Biochemist: A proline sits between a glycine and a glutamate in a loop of our target, a bacterial SRPBCC domain-containing protein.

The target sequence is: MFAAIATPKGLDAWWTMHSSGAAQTDAVWQLGFGPEYNWHATITICEPNRAIEWTLTDAMEDWLQTRVGFRLAEAEGVTTVEFYHRGWAEPSKHFCISSYCWATYLRLLKRYVERGEVVSYTARDEA

The starting antibody Fv, numbered sequentially along each chain, is: VH: EVQLVQSGAEVKKPGASVKVSCKASGYTFTNYYIHWVRQAPGQGLEWMGRILKDNSNTNYAQKFQGRVTMTRDTSISTAYMELSRLRSDDTAVYYCARGNGVYWGQGTLVTVSS VL: QSVLTQPPSVSEAPRQRVTISCSGSSSNIGDYDVHWYQQLPGKAPKLLIYYNDQRLAGVSDRFSGSKSGTSASLAISGLQSEDEADYYCAALDRSTGGTVFGGGTKLTVL

Backbone model:
């Protein structure tokens, strides 16, 4: 699970078209979603196998300075994955659309982690 | 289709300012950065800065900090780059580019001479 | 002197392969993706390769990019006379807080 959410190979399997960066606090990541996009984020939390958080430093205007993160907890042989995207300036229409899109991509993350399935980037909106 | 059309060539004297425009067509969103890149005669490309939406969402190369201002008017889909206190080594072709440079303007020659 | 170092020129015979290098540091190519641009004489630059190795739609598969450590390379196979141009690499640079270009490489097809 942690490698899928904290490495470039992992993110590229379910979310990004291309990414680069290291799972270290203060590391800068590049998050690519096509030839027009050059998004960046800084790792603001990194607890190996437990938590990771990016703060968006270059992105769409309403994503700027928002935080995207995961927390993992194990109890009774089950790993619980908490996902969040916090710090929006307001609950806009785009906030609601983004929440729906996250649900779609989180299902792809589950398929990747549990079955090794990688849906190609261009097919992800239809999966 | 996306096109970036820049304003025409300009001749300026040292100490003046120039404001180059870059009008976009074929898109209505402010989701993309507009970069400004210049090229002196016979020289390579030099990044000047970028803007996403307005002057609060700008990033300038340190060399131009304090002399460059980038703005946008979304009502007419136009980005602007203003360079002040011009000197002869500011003579260059100035380009706007969208995103990672999928689309480029045609370039605007600015000549600074006395 | 540019932050990213490219050879000033390269040349090779038609139908051969050429590689253009781009050397940087941990504060740019080491951490950030490399993009490659072609500039034909008298024209605006045009994007060829983004995210190190992704070809823009419409760019010939004769062009390829790669990155290793703090260096990147653009390779052009099957050289044609229309490939004569200046080629630039670019990457974000954490120490300057912005994008940096290589000095450019003039390709001559002999």
């Amino acid at each position: 699970m942690f490698a899928a959410i904290a490495t470039p190979k992992g993110l590229d399997a379910w979310w990004t078209m291309h990414s680069s960066g290291a799972a270290q606090t203060d590391a800068v990541w590049q998050l690519g979603f096509g030839p027009e996009y050059n998004w960046h984020a800084t790792i603001t939390i990194c607890e190996p196998n437990r938590a990771i958080e990016w703060t968006l430093t270059d992105a769409m205007e309403d994503w700027l300075q928002t935080r995207v993160g995961f927390r993992l907890a194990e109890a009774e042989g089950v790993t619980t994955v908490e996902f969040y995207h916090r710090g929006w300036a307001e609950p806009s229409k785009h906030f609601c659309i983004s929440s729906y899109c996250w649900a779609t991509y989180l299902r792809l993350l589950k398929r990747y982690v549990e079955r090794g399935e990688v849906v190609s980037y261009t097919a992800r909106d239809e999966a | 289709e996306v096109q970036l059309v820049q304003s025409g060539a300009e001749v300026k004297k040292p100490g003046a300012s120039v404001k180059v425009s870059c009008k976009a067509s074929g898109y209505t969103f402010t989701n993309y950065y507009i970069h400004w890149v210049r090229q002196a005669p016979g020289q390579g490309l030099e990044w000047m800065g970028r803007i996403l939406k307005d002057n609060s969402n700008t990033n300038y190369a340190q060399k131009f900090q304090g002399r460059v201002t980038m703005t946008r008017d979304t009502s007419i889909s136009t980005a602007y780059m203003e360079l002040s206190r011009l000197r002869s080594d500011d003579t260059a072709v100035y380009y706007c580019a969208r995103g990672n440079g999928v689309y480029w303007g045609q370039g605007t020659l600015v000549t600074v001479s006395s | 002197q540019s932050v990213l170092t490219q050879p000033p020129s390269v040349s090779e015979a038609p139908r051969q392969r050429v590689t253009i290098s781009c050397s940087g540091s941990s504060s740019n190519i080491g951490d950030y993706d490399v993009h490659w641009y072609q500039q034909l004489p008298g024209k605006a630059p045009k994007l060829l390769i983004y995210y190190n190795d992704q070809r823009l739609a419409g760019v010939s598969d004769r062009f390829s990019g790669s990155k290793s450590g703090t260096s990147a390379s653009l390779a052009i196979s099957g050289l044609q006379s229309e490939d004569e141009a200046d080629y630039y690499c670019a990457a974000l640079d954490r120490s300057t807080g912005g994008t940096v270009f290589g000095g450019g490489t003039k390709l001559t097809v002999l």

How do they meet?

Structural biologist: That proline, target Pro35, touches both antibody chains. The light chain also covers a strand around target His18, while the heavy chain pairs positive charges with target Glu36, Asp58 and Glu61. All structures and outcomes here are computed, not measured. Each design is compared with the template, the best one so far.

Biochemist: What comes of heavy-chain R98N with light-chain Y50I and L92K?

Structural biologist: The design ranks far lower. In the template, heavy-chain Arg98 forms a salt bridge with target Glu36, light-chain Tyr50 rests against target Met17 and Pro35, and light-chain Leu92 meets target His40. No reliable binding arrangement emerges to show which replacement matters.

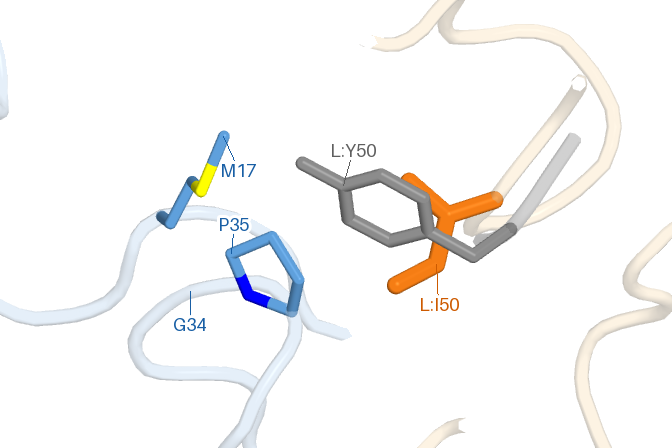
Light-chain Y50I near target Met17 and Pro35, with the old side chain gray, the new one orange and target residues blue. In every panel, a dashed line is a polar contact in that particular model; the text counts only contacts that most of the models share.

Biochemist: And heavy-chain Y33F and N57F with light-chain Y32N and L56F?

Structural biologist: Again far lower, with the antibody's placement uncertain. Heavy-chain Tyr33 hydrogen-bonds to target Asp58, and phenylalanine lacks its hydroxyl. Asparagine may also cover target Val28 less well than light-chain Tyr32 does.

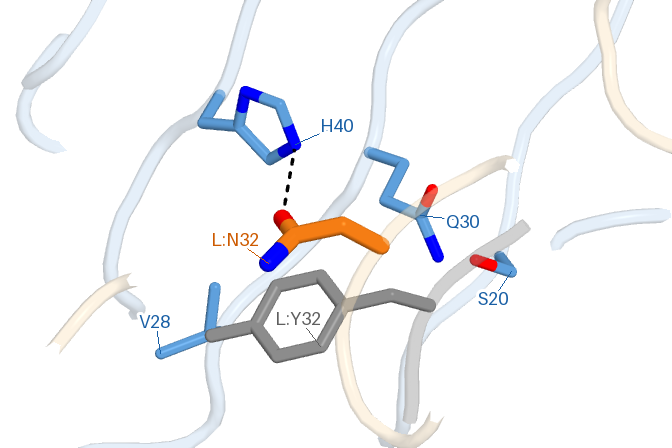
Light-chain Y32N near target Val28 and His40.

Biochemist: What about light-chain Y32F, D33S and L92Q?

Structural biologist: This ranks higher and becomes the template. Light-chain Phe32 keeps target Val28 and adds His40, which light-chain Gln92 also touches. Light-chain Ser33 trades aspartate's hydrogen bond to target His18 for one to Gln30, keeping its backbone bond. A small neutral group may suit these strands, though the replacements cannot be credited separately.

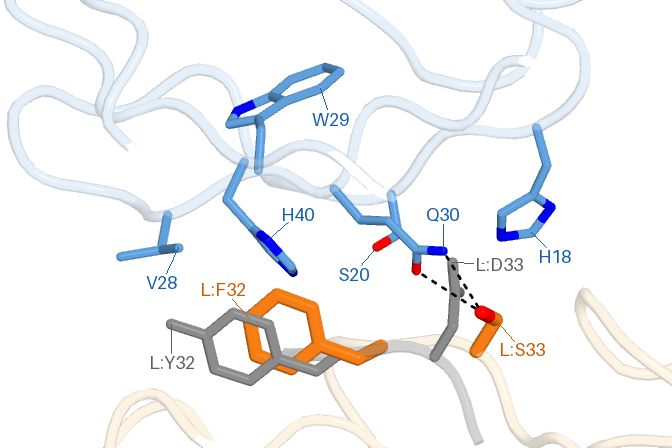
Light-chain D33S and Y32F beside target His18, Val28, Gln30 and His40.

Biochemist: How do heavy-chain D54H and N57M fare with light-chain Y50I and Y51I?

Structural biologist: They rank far lower, yielding no dependable complex. In the template, light-chain Tyr51 lies against target Met17, His18, Gly32 and Gly34 and hydrogen-bonds to the backbone of target Phe33, Gly34 and Tyr37. Isoleucine has neither ring nor hydroxyl, a loss that may outweigh removing heavy-chain Asp54's negative charge near target Glu61.

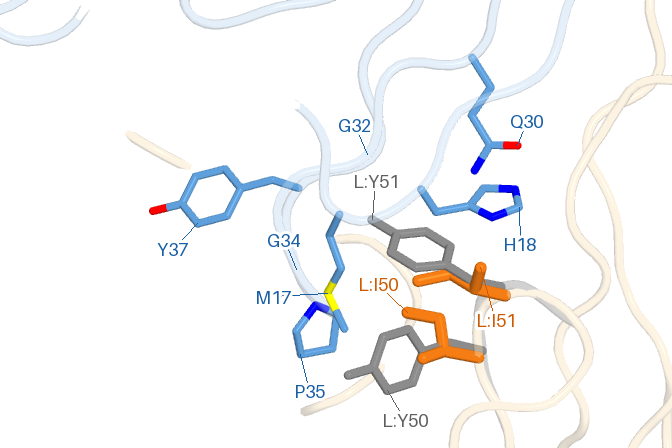
Light-chain Y51I and Y50I laid onto the template's pose, near target Met17, His18 and Pro35.

Biochemist: Suppose we take heavy-chain V102R and Y103N with light-chain L56F and R94K?

Structural biologist: The result ranks far lower. Heavy-chain Val102 and Tyr103 and light-chain Leu56 ordinarily fit around target Pro35 and Glu36. The larger arginine and phenylalanine might crowd that loop, but the new geometry is too uncertain to tell.

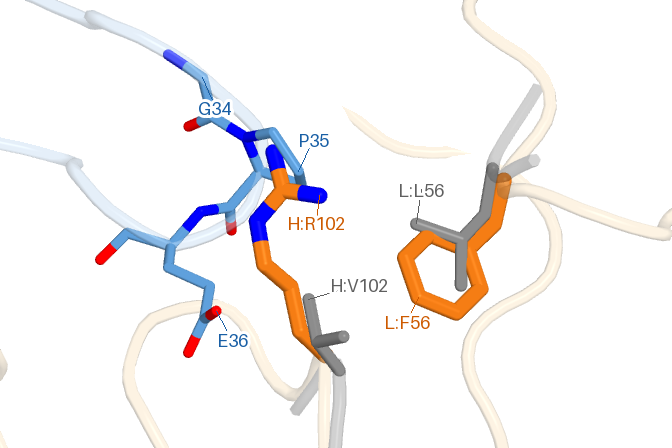
Heavy-chain V102R and light-chain L56F laid onto the template's pose, around target Pro35 and Glu36.

Biochemist: What do heavy-chain R98Y and N100L do?

Structural biologist: They rank about level, so the template stays. Heavy-chain Tyr98 leans on target Glu36 in place of the salt bridge. Heavy-chain Leu100 loses a side-chain hydrogen bond to target Pro35, keeps the backbone one and touches target Asn38. New packing may offset the lost polar contacts.

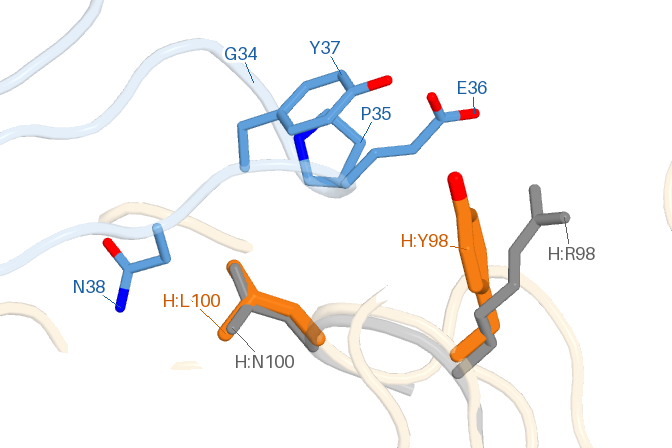
Heavy-chain N100L and R98Y near target Pro35, Glu36 and Asn38.

Biochemist: And heavy-chain Y32H, Y33A and N100S with light-chain S33N?

Structural biologist: That design ranks lower. Heavy-chain Ala33 loses tyrosine's contacts with target Asp58 and Ala59, and heavy-chain His32 lacks the hydrogen bond to target Tyr37. Light-chain Asn33 adds a bond to target His18, apparently too little to compensate.

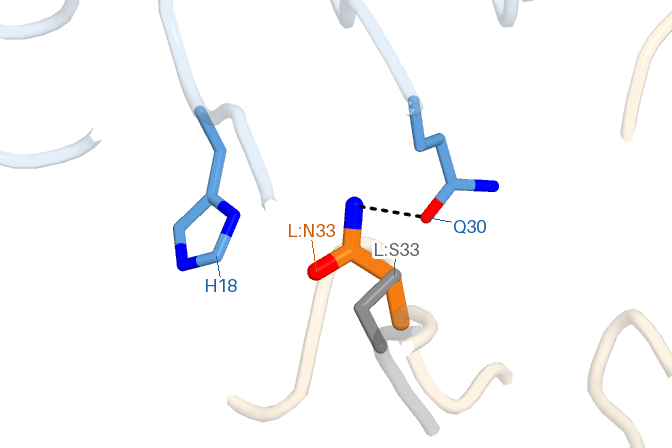
Light-chain S33N beside target His18 and Gln30.

Biochemist: Where do light-chain D31G, F32Y, Q54R and R94Y land?

Structural biologist: About even with the template, and none is kept. Light-chain Gly31 preserves the backbone bond to target Ser20, and light-chain Tyr32 keeps phenylalanine's partners. Light-chain Arg54 gains a bond to target Met17's backbone and light-chain Tyr94 reaches target Val28, without net benefit.

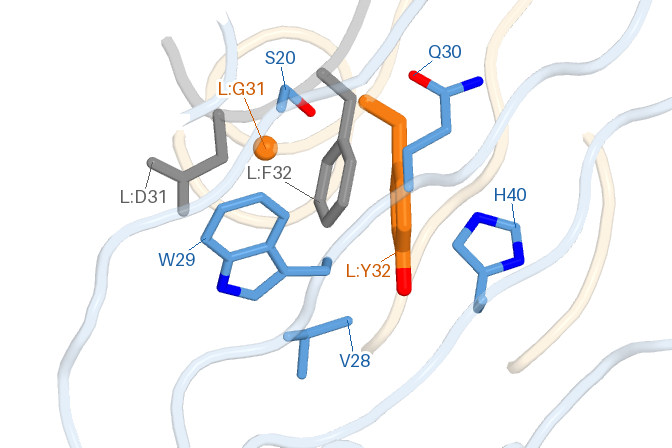
Light-chain F32Y and D31G near target Ser20, Val28 and His40.

Biochemist: What about heavy-chain Y33L, L52Y and N100Q with light-chain D31N?

Structural biologist: The ranking hardly moves, leaving the template in place. Heavy-chain Leu33 lets go of target Asp58, but heavy-chain Tyr52 now touches and hydrogen-bonds to it, whereas the old leucine met target Met60 and Glu61. One tyrosine plausibly stands in for the other.

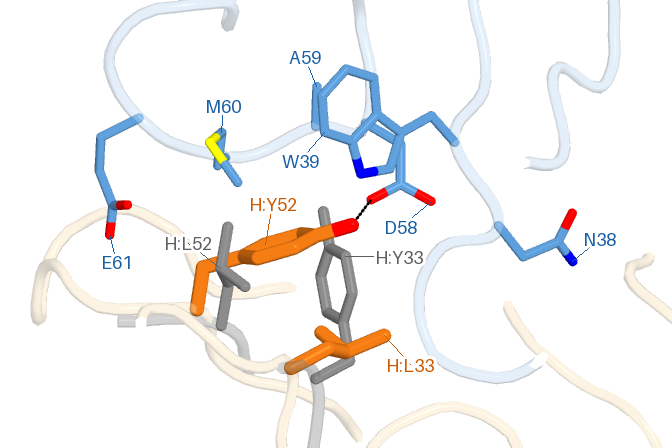
Heavy-chain L52Y and Y33L near target Asp58, Ala59 and Met60.

Biochemist: How does heavy-chain G99D do with light-chain Y51D?

Structural biologist: It ranks far lower, with no trustworthy placement. Aspartate is unlikely to reproduce light-chain Tyr51's broad contacts. Heavy-chain Gly99 only grazes target Glu36, and an acid there could repel it.

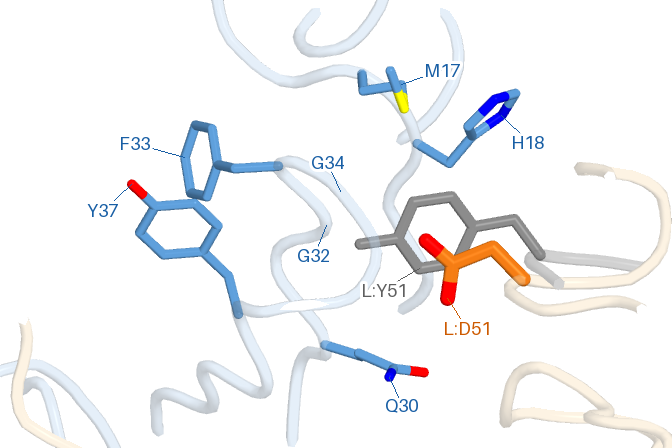
Light-chain Y51D near target His18, Gly32 and Gly34.

Biochemist: And heavy-chain Y32F and Y33A with light-chain D31T and S33N?

Structural biologist: These also rank far lower, and the complex is unresolved. Both heavy-chain tyrosines lose their hydroxyls, probably sacrificing bonds to target Tyr37, Asp58 and Ala59, although the light-chain replacements may contribute.

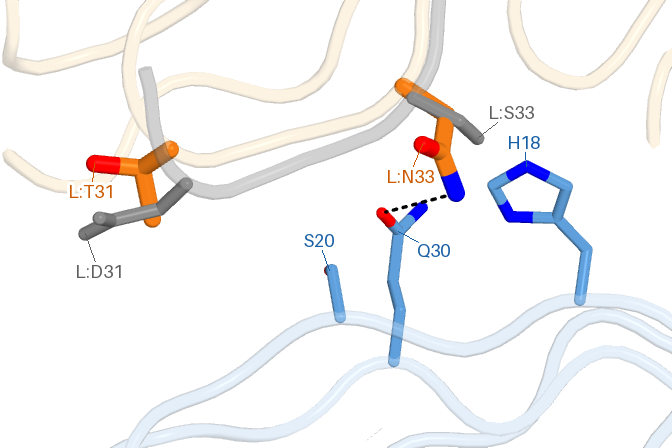
Light-chain S33N and D31T near target His18, Ser20 and Gln30.

Biochemist: What happens with light-chain D31A and G98S?

Structural biologist: The pair ranks higher and is carried forward. Light-chain Ala31 retains the backbone bond to target Ser20, while light-chain Ser98, like the glycine, makes no lasting contact. Light-chain Gln92 shifts from touching target His40 to hydrogen-bonding with it and target Asn38. The gain may be indirect, since the replaced residues' own contacts do not explain it.

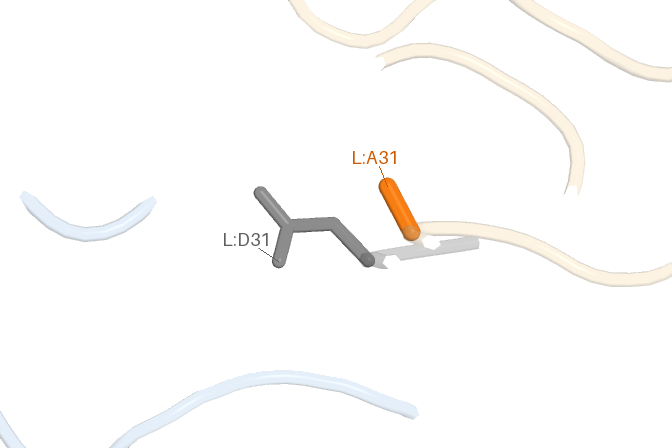
Light-chain D31A, with no target residue close enough to be drawn.

Biochemist: What of heavy-chain R98W and G101L with light-chain R94V and G97Y?

Structural biologist: Together they rank higher, giving a new template. Where glycine had no steady partner, light-chain Tyr97 spans target Val28, His40, Thr57 and Asp58, hydrogen-bonding to Thr57. Heavy-chain Trp98 exchanges the salt bridge for packing against target Glu36 and Tyr37. Light-chain Val94 still meets target Val28, and heavy-chain Leu101 has no stable target contact. The added aromatic surface is a likely reason, though nothing isolates it.

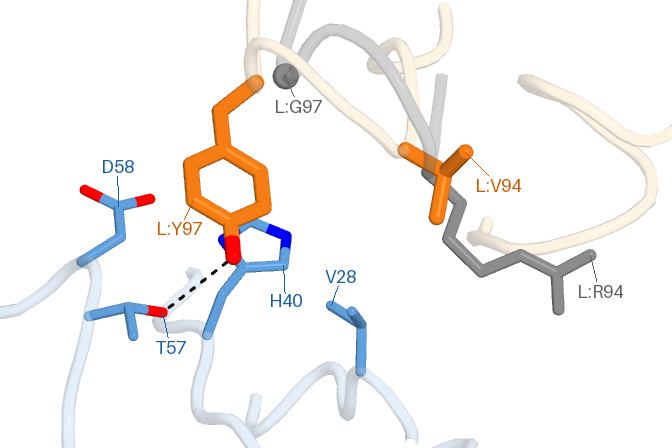
Light-chain G97Y and R94V near target Val28, His40, Thr57 and Asp58.

Biochemist: How about heavy-chain Y33L and K53M?

Structural biologist: This design ranks far lower and finds no convincing fit. Heavy-chain Lys53 only brushes target Glu61 in the template, so suspicion falls on losing heavy-chain Tyr33's bond to target Asp58, this time without a tyrosine at heavy-chain position 52 to take over.

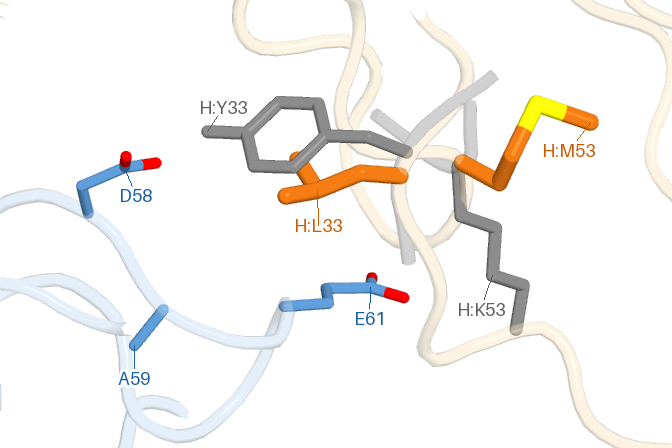
Heavy-chain Y33L and K53M near target Asp58, Ala59 and Glu61.

Biochemist: And heavy-chain Y32W and R50K with light-chain Y51T?

Structural biologist: They rank far lower. Light-chain Thr51 keeps only target His18 from tyrosine's network. Heavy-chain Trp32 still touches target Tyr37 but loses target Asn38, Trp39 and Met60. Heavy-chain Lys50 preserves the salt bridge to target Asp58, making the other replacements likelier causes.

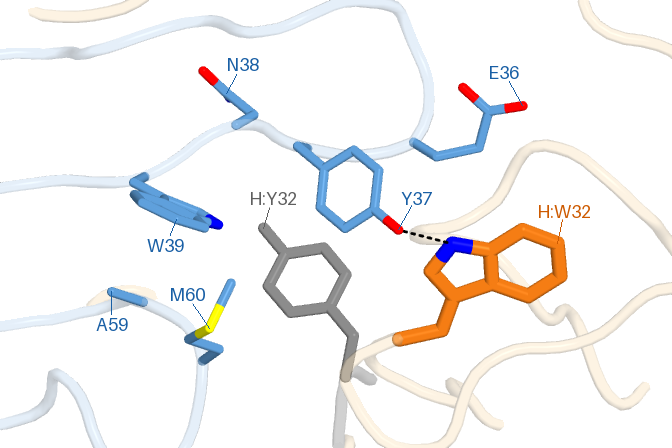
Heavy-chain Y32W near target Tyr37, Asn38, Trp39 and Met60.

Biochemist: What follows from heavy-chain Y33W and D54L with light-chain Y51E?

Structural biologist: A far lower ranking. Heavy-chain Trp33 still hydrogen-bonds to target Asp58, though without the packing, and heavy-chain Leu54 removes the like charge near target Glu61. However, light-chain Glu51 touches only target His18, and heavy-chain Trp98 loses target Glu36 and Tyr37, suggesting a looser predicted hold on the loop.

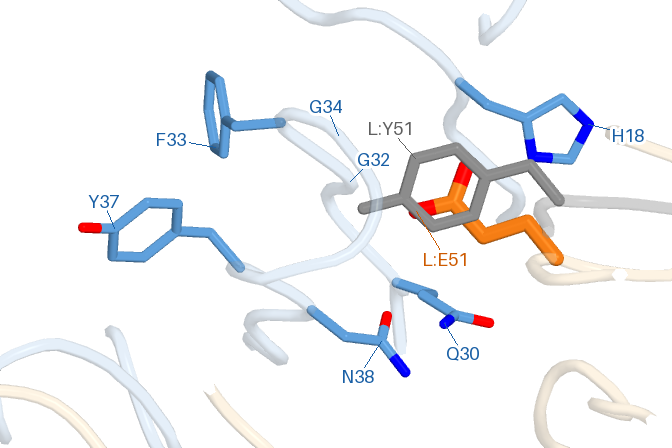
Light-chain Y51E near target His18, Phe33, Gly34 and Tyr37.

Biochemist: Which design is best overall?

Structural biologist: The one carrying heavy-chain R98W and G101L with light-chain D31A, Y32F, D33S, L92Q, R94V, G97Y and G98S. It ranks far higher than the start, and its interface is predicted with moderate confidence.

Its sequence is: VH: EVQLVQSGAEVKKPGASVKVSCKASGYTFTNYYIHWVRQAPGQGLEWMGRILKDNSNTNYAQKFQGRVTMTRDTSISTAYMELSRLRSDDTAVYYCAWGNLVYWGQGTLVTVSS VL: QSVLTQPPSVSEAPRQRVTISCSGSSSNIGAFSVHWYQQLPGKAPKLLIYYNDQRLAGVSDRFSGSKSGTSASLAISGLQSEDEADYYCAAQDVSTYSTVFGGGTKLTVL

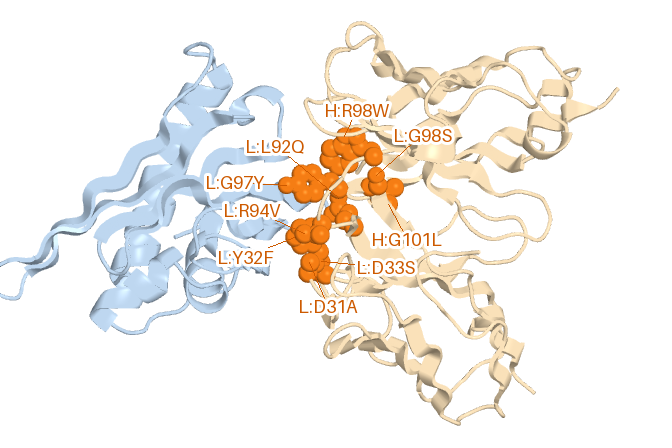
The whole final complex, target pale blue and antibody pale orange, with side chains that differ from the start as orange spheres.

Biochemist: So what does this target want from a binder?

Structural biologist: The predictions favor aromatic side chains, especially tyrosines that both pack and hydrogen-bond: light-chain Tyr51 against the target loop's backbone, light-chain Tyr97 at target Thr57, heavy-chain Tyr32 around target Asn38, and heavy-chain Tyr33 at target Asp58, which also pairs with heavy-chain Arg50. They favor heavy-chain Trp98 and Val102 and light-chain Tyr50 and Leu56 around the proline loop. Along the strands, light-chain Phe32 supplies a ring, and light-chain Ser33 and Gln92 supply neutral polar groups.

Because replacements come in groups, these preferences remain inferences. The predictions argue against replacing light-chain Tyr51, removing heavy-chain Tyr33 without another tyrosine to reach target Asp58, or enlarging the valine and leucine beside target Pro35.